# Fitting an antibody to the loops and helices of a PIN-like protein

A glycine sits in a surface loop of the DUF5615 family PIN-like protein from Cytophagales. Having no side chain, it leaves its backbone open to a partner, amid leucines and charged residues from nearby loops and helices. Our binder for this site is an antibody Fv. Every structure and binding effect here comes from computation, not experiment.

Target sequence: MARLLADENFPKPAVEFLRDLGHDIQTLLELGLAGQAIPDGEVLRLSTSMDRCLVTLNRKDFIKLHSQQPKHAGIIICKVDADFQALAQRVDDCLPQGFLNGQLLRVQRLPE

Starting design: VH: EVQLVESGGGLVQPGGSLRLSCAASGFTSSIIPTNWVRQAPGKGLEWVGQILVFVLLETTHYAESVKGRFTISRDDSKNSLYLQMNSLKTEDTAVYYCARDDPVDGIVRLYWGQGTTVTVSS VL: DIVMTQTPLSLSVTPGQPASISCKSSQSVDLKYGDALLNWVLQKPGQSPQRLIYEASKRDSGVPDRFSGSGSGTDFTLKISRVEAEDVGVYYCMQTNGNVTFGQGTKLEIK

In silico complex, binder last:
């Protein structure tokens, strides 16, 4: 069970599957912040202040932010996948049994 | 209890200035966008501008009709927002509302004040 | 700026009959993988505006189920299944994707 924050472009069905798996996840939409073009650095500072690991499809910008600002509550970067249940399952599979602080985790499509 | 209260409206001559206040109470977060919306007599709702206060970012945006004349600011010690209106025109005559979201447990509710009336005439 | 266009601008309805209001935006107001940032707001005579519908189709707390919203992208509809006397007022669509813009308003009257 992890505490997560999803940005506004993370797929809503994947958010719901992560909740069904027992995770505590919030979205920028549910915080009233959707549609505001918030810079990625501010999104990361927000997730850190809430003690929530950020979940995002925006890989490039958050890799850069991780190198510049390594003290955070965790970042999970994901590849786009139209199978939102599988996406949520791979996020669940990559979560450690412990601390997410300062970690950058990558969710990739595995060969089947 | 969540409340928004506007004040500072009145009668002012064209070219004059006026400062409106929006006092907020009962909100759970200070990092939610707050909007000013106006309604001219007998007309519809018109967005005036917005302030977003974020962790390290404060941004303001304005409707083109007021850009350069109106400025939104805040005073955190009074939990208040201000709309400074300069170079007022007769077409600025309206009831002015502040409106703000309040997220509670994943449900975002929208609150409006009761409005304050600005009349710009000779 | 996103332009919101409502039709009709005025509506006179016999009590108990349905009503429908259309709102079209000049560009999509949808989140990429989510719902539209489209709201319906009612201003009753002499009152401040109050939201009825958010995210195109979700009713706000305390809003009767005779109100329903639908649509996505650029085309949205508010329906009232059976109009009642307390429904009188001006209805606005309001988008919040980026800045905020309103439609022109639709005045609903009882015939």
């Amino acid at each position: 069970m992890a505490r997560l924050l999803a940005d506004e472009n993370f797929p809503k069905p994947a958010v719901e599957f992560l909740r069904d798996l027992g995770h505590d996840i919030q979205t920028l939409l549910e915080l009233g912040l959707a549609g505001q073009a918030i810079p990625d650095g501010e999104v990361l500072r927000l997730s850190t202040s809430m003690d929530r690991c950020l979940v995002t499809l925006n890989r490039k910008d958050f890799i850069k932010l991780h190198s510049q600002q390594p003290k955070h509550a965790g970042i999970i970067i994901c590849k786009v996948d139209a199978d939102f249940q599988a996406l949520a399952q791979r996020v669940d599979d990559c979560l450690p049994q412990g601390f997410l602080n300062g970690q950058l985790l990558r969710v990739q499509r595995l060969p089947e | 209890e969540v409340q928004l209260v506007e004040s500072g409206g009145g009668l002012v001559q064209p070219g004059g200035s006026l400062r409106l206040s929006c006092a907020a109470s009962g909100f759970t977060s200070s990092i939610i966008p707050t909007n000013w919306v106006r309604q001219a007599p007998g007309k519809g709702l018109e967005w005036v501008g917005q302030i977003l206060v974020f962790v390290l970012l404060e941004t303001t945006h304005y409707a083109e009709s007021v850009k350069g004349r109106f400025t939104i600011s805040r005073d955190d010690s009074k939990n208040s927002l201000y709309l400074q209106m300069n170079s007022l025109k007769t077409e600025d005559t309206a009831v002015y509302y502040c409106a703000r979201d309040d997220p509670v447990d994943g449900i975002v509710r929208l609150y409006w004040g009761q409005g304050t009336t600005v009349t710009v005439s000779s | 700026d996103i332009v919101m266009t409502q039709t009709p601008l005025s509506l006179s309805v016999t009590p108990g009959q349905p009503a429908s209001i259309s709102c079209k935006s000049s560009q999509s107001v949808d989140l990429k993988y989510g719902d539209a940032l489209l709201n319906w707001v009612l201003q009753k005579p002499g009152q401040s505006p109050q939201r009825l519908i958010y995210e195109a189709s979700k009713r706000d707390s305390g809003v009767p189920d005779r109100f329903s919203g639908s649509g996505s992208g650029t085309d949205f509809t508010l329906k009232i299944s059976r109009v009642e006397a307390e429904d009188v007022g001006v209805y606005y669509c309001m988008q919040t994707n980026g800045n905020v813009t309103f439609g022109q308003g639709t005045k609903l009257e009882i015939k």

Numbering is sequential along each chain and follows no antibody scheme. Binder residues carry the prefix VH or VL, and all others belong to the target. Each mutant is made from, and compared with, the best design so far, called the baseline.

## CDR-L3 beside the glycine loop

The first mutation, VL N99F, replaces an asparagine that has no stable contact with the target. Once it is made, the binder is predicted to grip more tightly than the starting design does. The phenylalanine makes no stable contact either, although elsewhere VH V55 now rests on L46. Local contacts do not explain the gain. This mutant becomes the baseline.

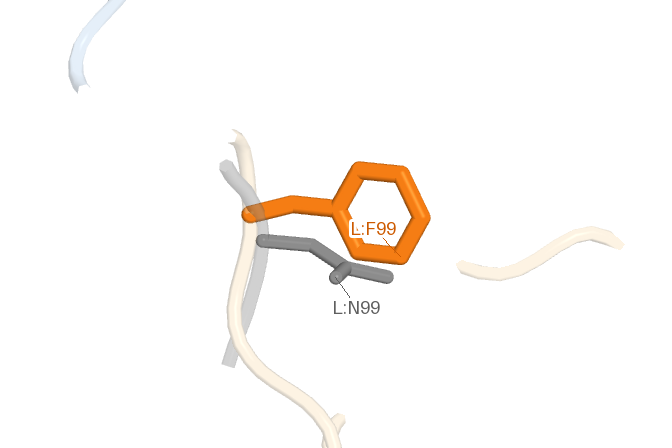
VL N99F, with no target residue near enough to draw; close-ups show the old side chain in gray, the new in orange and target residues in blue. The close-ups each come from a single predicted structure, whose polar contacts are dashed; a bond that most other predictions lack is treated as absent in the text.

VL N97T changes an asparagine that only grazes G35. In terms of predicted binding, this is a step backward. Threonine also grazes G35, but VL G98 loses its backbone hydrogen bond to that glycine, and VL L31 leaves A34. A side chain branched so near the backbone may distort the binder's loop. The asparagine stays.

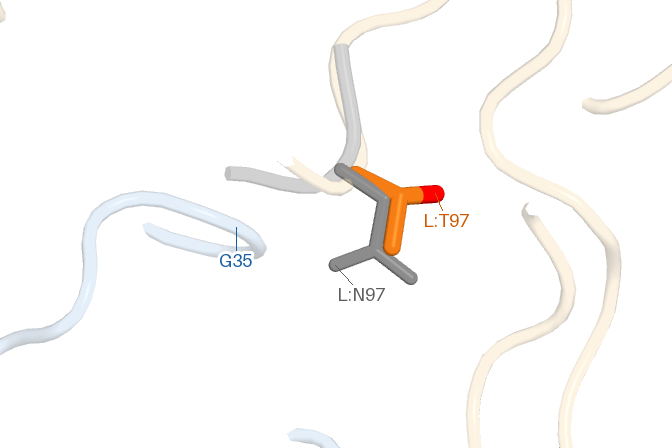
VL N97T beside target G35.

## CDR-H3 at the end of a helix

VH P103H replaces a proline that lies against target L31. With this mutation, modelled binding weakens sharply. Histidine leans on E30 and hydrogen-bonds to its backbone, but the leucine contact is gone. VH F54 and VH V55 also leave L46 as neighboring contacts rearrange. The compact, rigid proline probably seats VH in a way that a new hydrogen bond cannot replace, and it is retained.

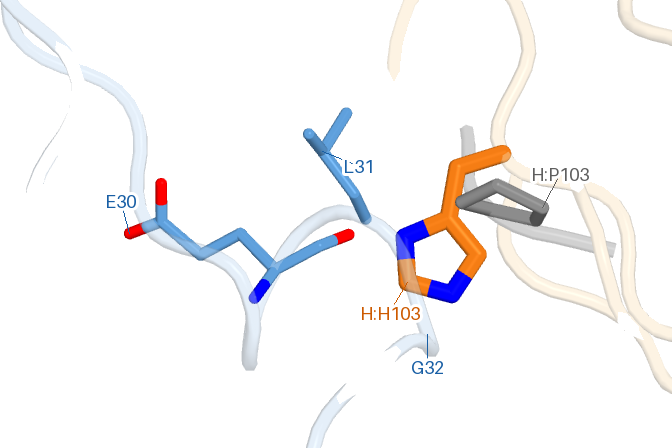
VH P103H with target E30, L31 and G32.

The next mutant combines VH P103H with VL N97L and VL G98N. In the baseline, the proline meets target L31, the asparagine skims G35, and the glycine bonds to the G35 backbone. Once all three are changed, the expected grip is far looser. Histidine again shifts to E30, VL L97 hardly reaches G35, and VL N98 loses the backbone bond. The histidine alone causes a large loss, so the VL mutations cannot be judged separately. None is kept.

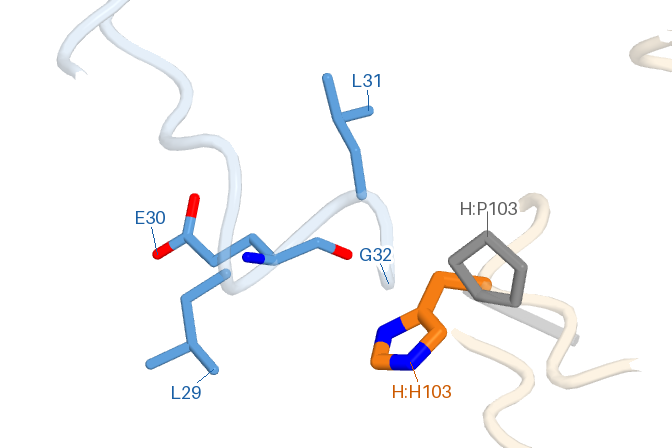
VH P103H in the triple mutant, with target L29, E30, L31 and G32.

## The flanking helices and the loop between them

VH L56V, VH G106R and VL G98K come together. The old leucine rests on R45, the VH glycine brushes E30, and the VL glycine bonds to the G35 backbone. For predicted binding, the set is an improvement, and all three enter the baseline.

Valine keeps the R45 contact, while arginine lies along E30 and R19, despite sharing the latter's positive charge. Lysine gives up the G35 bond, but VL F99 takes it over and settles against Q36. Either the arginine's reach or the rearranged CDR-L3 could contribute, and no single mutation can be credited.

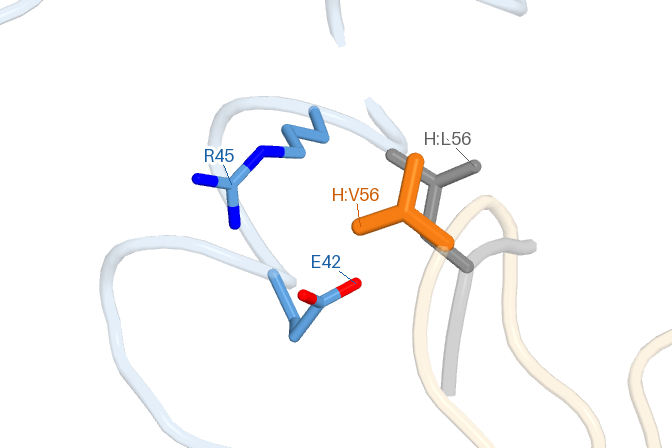
VH L56V with target E42 and R45.

Now consider VH I31A, VH F54Y and VH R106K. The isoleucine touches target L33, the phenylalanine I38 and E42, and the arginine R19 and E30. With these mutations, computed binding holds steady. Tyrosine occupies a hydrophobic patch of target L31, L33, L46 and M50, alanine only skims target L31, and lysine keeps the arginine's partners. Elsewhere, VH V56 gains a hydrogen bond to R45, while VL D35 loses its salt bridge to K12. Gains and losses may cancel, and the baseline stands.

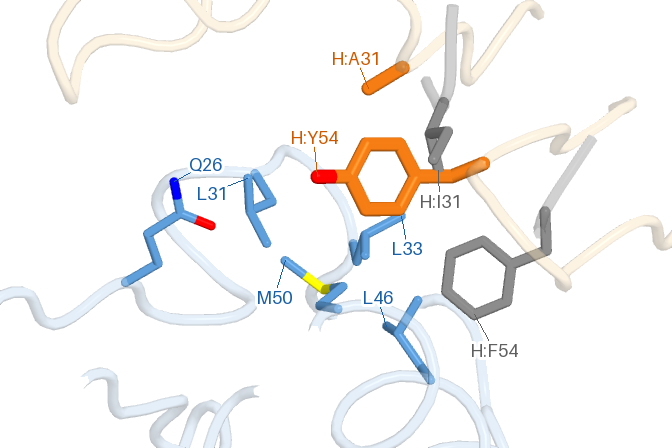
VH F54Y and VH I31A, with the old binder overlaid on the new pose, near target Q26, L31, L33, L46 and M50.

VL F99H alters the residue that now bonds to the G35 backbone and lies against Q36. Once it is made, the binder is expected to hold the target more loosely. Histidine retains only a glancing contact with G35. The larger, nonpolar phenyl ring probably rests better on Q36 and so steadies the backbone bond. Phenylalanine remains.

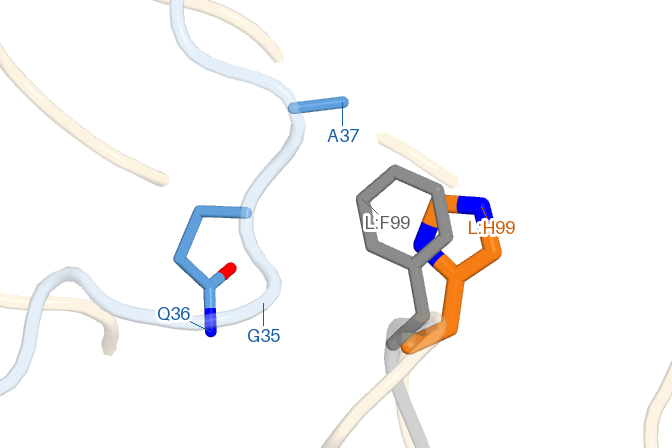
VL F99H with target G35, Q36 and A37.

## Nonpolar contacts across VL and VH

VL Y33F removes the hydroxyl from a ring nestled among P11, L57 and F84 of the target. In terms of predicted binding, it is neither a gain nor a loss. Phenylalanine keeps those partners and adds a backbone hydrogen bond with K12. The hydroxyl appears dispensable, though the baseline keeps its tyrosine.

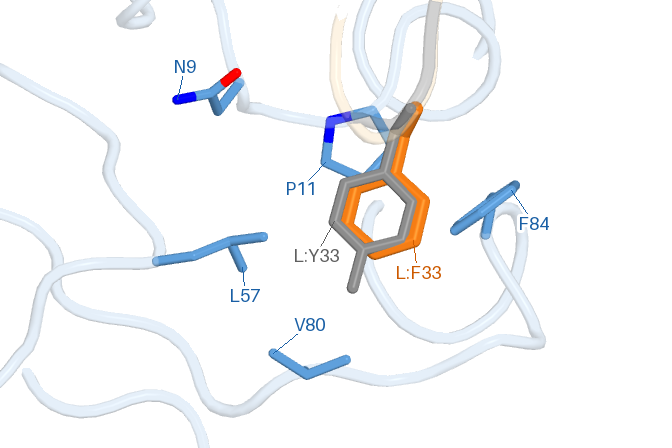
VL Y33F among target N9, P11, L57, V80 and F84.

VH L52Y replaces a leucine touching target L33, Q36 and I38. With tyrosine here, modelled binding is about the same. The new residue keeps Q36 and I38 and hydrogen-bonds to the Q36 backbone, but leaves target L33. This looks like an even trade of nonpolar contact for a polar bond, and it is not carried forward.

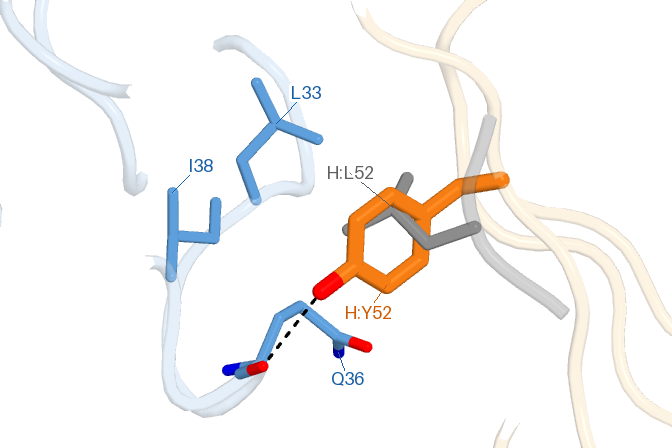
VH L52Y with target L33, Q36 and I38.

Another mutant joins VH I31L, VH V108R and VL F99S. Beforehand, the isoleucine meets target L33, the valine E30 and G32, and the phenylalanine G35 and Q36. Once these mutations are made, the predicted grip is much looser. Leucine moves to L46, arginine trades the valine's packing for a hydrogen bond to the L29 backbone, and serine has no lasting contact. Given the VL F99H result, losing the ring is probably part of the cost. The set is dropped.

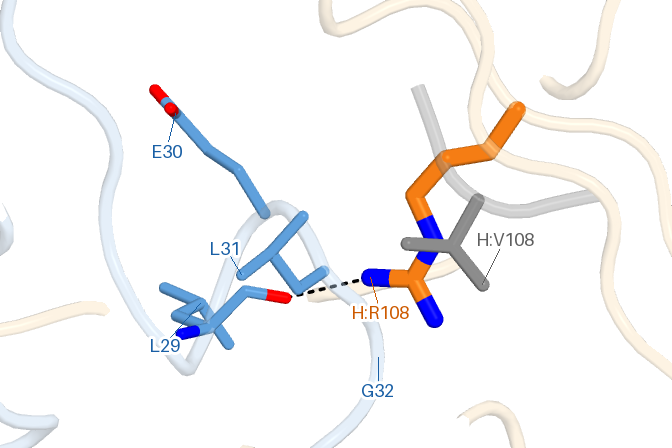
VH V108R with target L29, E30, L31 and G32.

VL Y33L returns to the tyrosine that contacts target P11, L57 and F84. For computed binding, this is a setback. Leucine reaches only P11. Since phenylalanine preserves the full set of contacts, the patch seems to need the length and breadth of an aromatic ring, beyond mere hydrophobicity. Tyrosine stays.

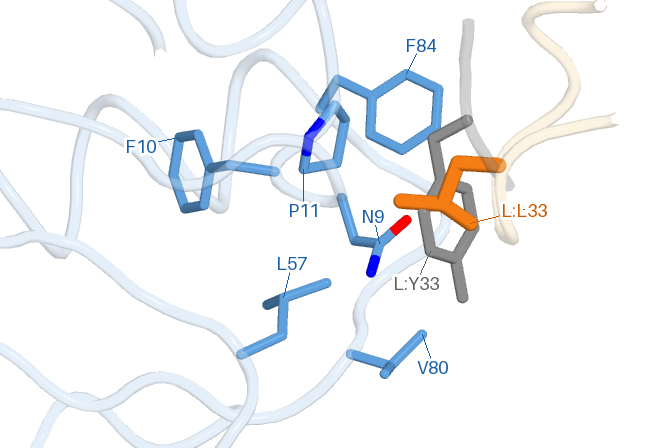
VL Y33L among target N9, F10, P11, L57, V80 and F84.

## CDR-H1 against Q36

VH P33Y is paired with two reversions, VH R106G and VL K98G. The proline rests on Q36, the arginine spans R19 and E30, and the lysine grazes G35. With all three, predicted binding stays level. Tyrosine both contacts and hydrogen-bonds to Q36, while VH G106 scarcely meets E30. The G35 bond passes back to VL G98, and VL F99 leaves Q36. A useful tyrosine might be offsetting costly reversions, but this mutant cannot separate them. The baseline is unchanged.

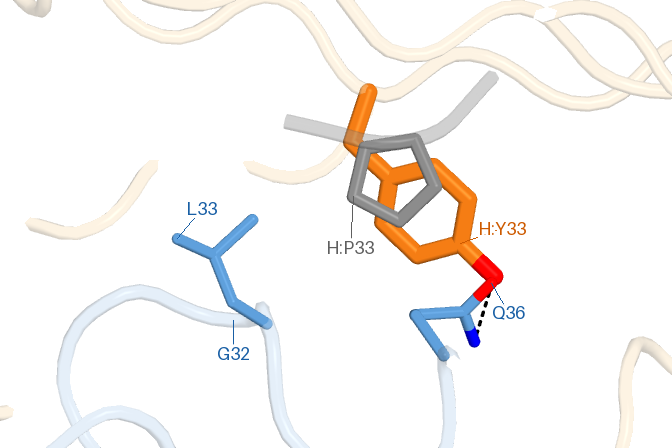
VH P33Y with target G32, L33 and Q36.

VH P33L changes only that proline on Q36. Once it is made, the binder is expected to grip more tightly than the baseline does. Leucine still rests on Q36, but its surroundings shift: VH I31 reaches target L31, VH F54 exchanges I38 and E42 for M50, VH L52 leaves Q36, and VL K32 meets N9. The gain may come from VH settling better onto the hydrophobic patch. This mutation joins the baseline.

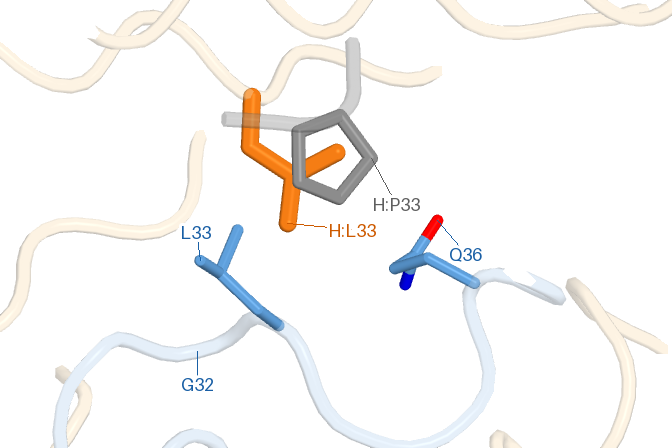
VH P33L with target G32, L33 and Q36.

## Around the central loop

VH D105N removes the charge from an aspartate with no persistent target contact. In terms of modelled binding, it makes no appreciable difference. Asparagine likewise finds no partner, which suggests that this charge matters little to the interface. The aspartate is left in place.

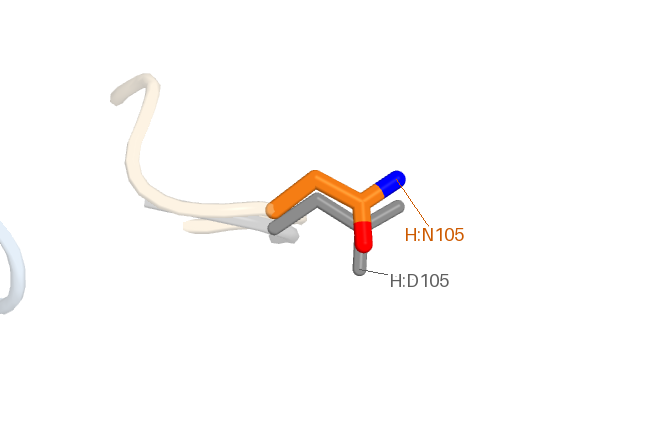
VH D105N, with no target residue close enough to show.

VH Q50H, VH V56W and VL K98L replace a glutamine hydrogen-bonded to Q36, a valine on R45 and a lysine brushing G35. With this trio, computed binding holds steady. Histidine loses the Q36 bond, whereas tryptophan spreads over R45, L46 and S49 and hydrogen-bonds to E42. Leucine, like lysine, only skirts G35. Broader coverage of the helix may balance the lost bond. None is adopted.

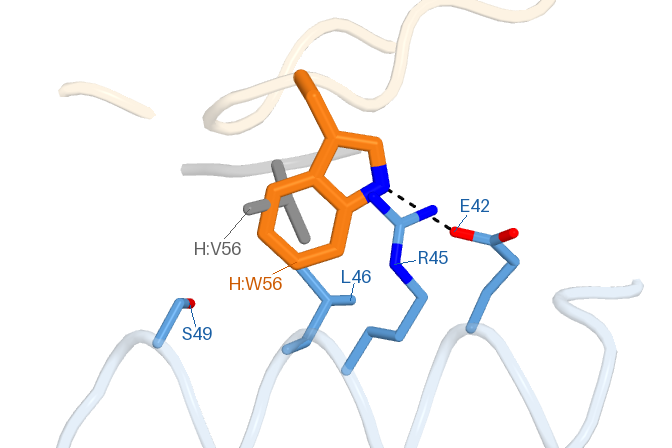
VH V56W with target E42, R45, L46 and S49.

VL N97R revisits the asparagine at the edge of G35. Once it is made, the predicted grip is about as tight as the baseline's. Arginine forms a salt bridge with E8, but the cost of ordering a long side chain and drawing charges out of water may absorb the benefit. The asparagine is kept.

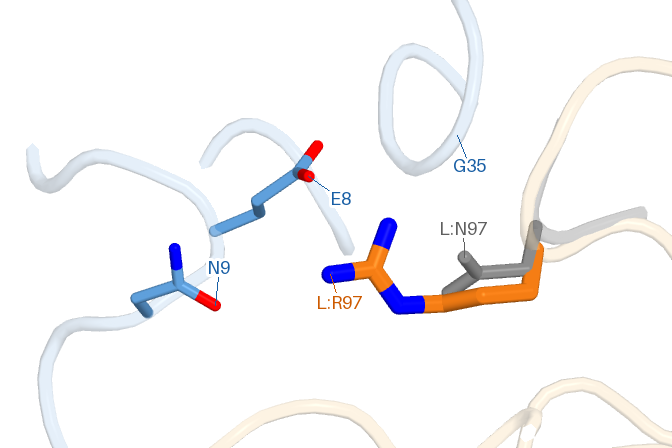
VL N97R with target E8, N9 and G35.

VH V108H replaces a valine that now sits against G32. In terms of predicted binding, it is a step backward, so valine remains. Histidine also sits against G32, and the contacts alone do not explain the loss. Arginine here belongs to a weaker mutant too, which is consistent with a preference for something small and nonpolar.

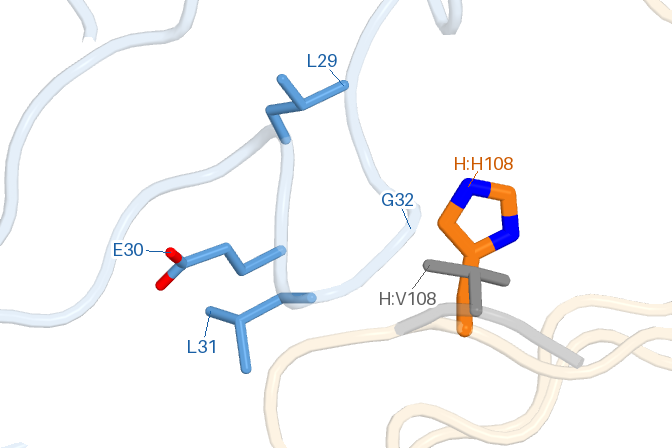
VH V108H with target L29, E30, L31 and G32.

## The interface as a whole

The best design carries VH P33L, VH L56V, VH G106R, VL G98K and VL N99F. It is predicted to bind far better than the starting design, and its interface is modelled with confidence.

Final design: VH: EVQLVESGGGLVQPGGSLRLSCAASGFTSSIILTNWVRQAPGKGLEWVGQILVFVVLETTHYAESVKGRFTISRDDSKNSLYLQMNSLKTEDTAVYYCARDDPVDRIVRLYWGQGTTVTVSS VL: DIVMTQTPLSLSVTPGQPASISCKSSQSVDLKYGDALLNWVLQKPGQSPQRLIYEASKRDSGVPDRFSGSGSGTDFTLKISRVEAEDVGVYYCMQTNKFVTFGQGTKLEIK

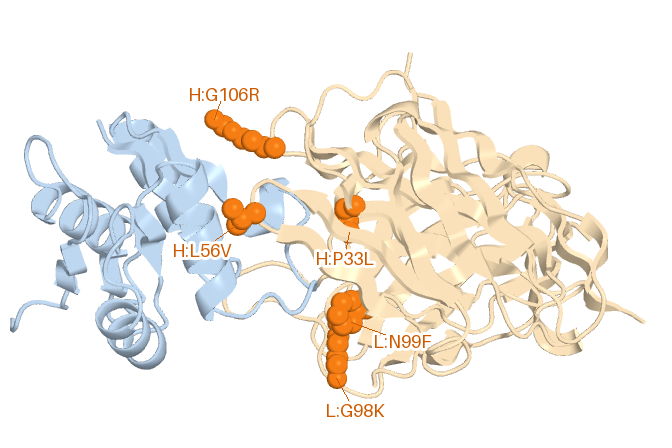
The final complex, with the target in pale blue, the binder in pale orange and side chains that differ from the start as orange spheres.

At the central loop, the predictions favor a backbone hydrogen bond to G35 and close packing around Q36. Phenylalanine at VL 99 supplies both, and leucine is preferred over proline at VH 33. VH Q50 adds a hydrogen bond to Q36, though its value is never tested alone.

On either side, they favor well-fitted nonpolar groups: proline at VH 103 against target L31, a compact valine at VH 108 against G32, and tyrosine or phenylalanine at VL 33 across target P11, L57 and F84. An aromatic ring at VH 54 covers target L33, L46 and M50. VH V56, VH R106 and VL K98 are supported only as a group.

The predictions argue against histidine at VH 103, VH 108 or VL 99, leucine at VL 33, and threonine at VL 97. They also give little reason to chase an extra hydrogen bond or salt bridge for its own sake, especially at the price of existing nonpolar packing.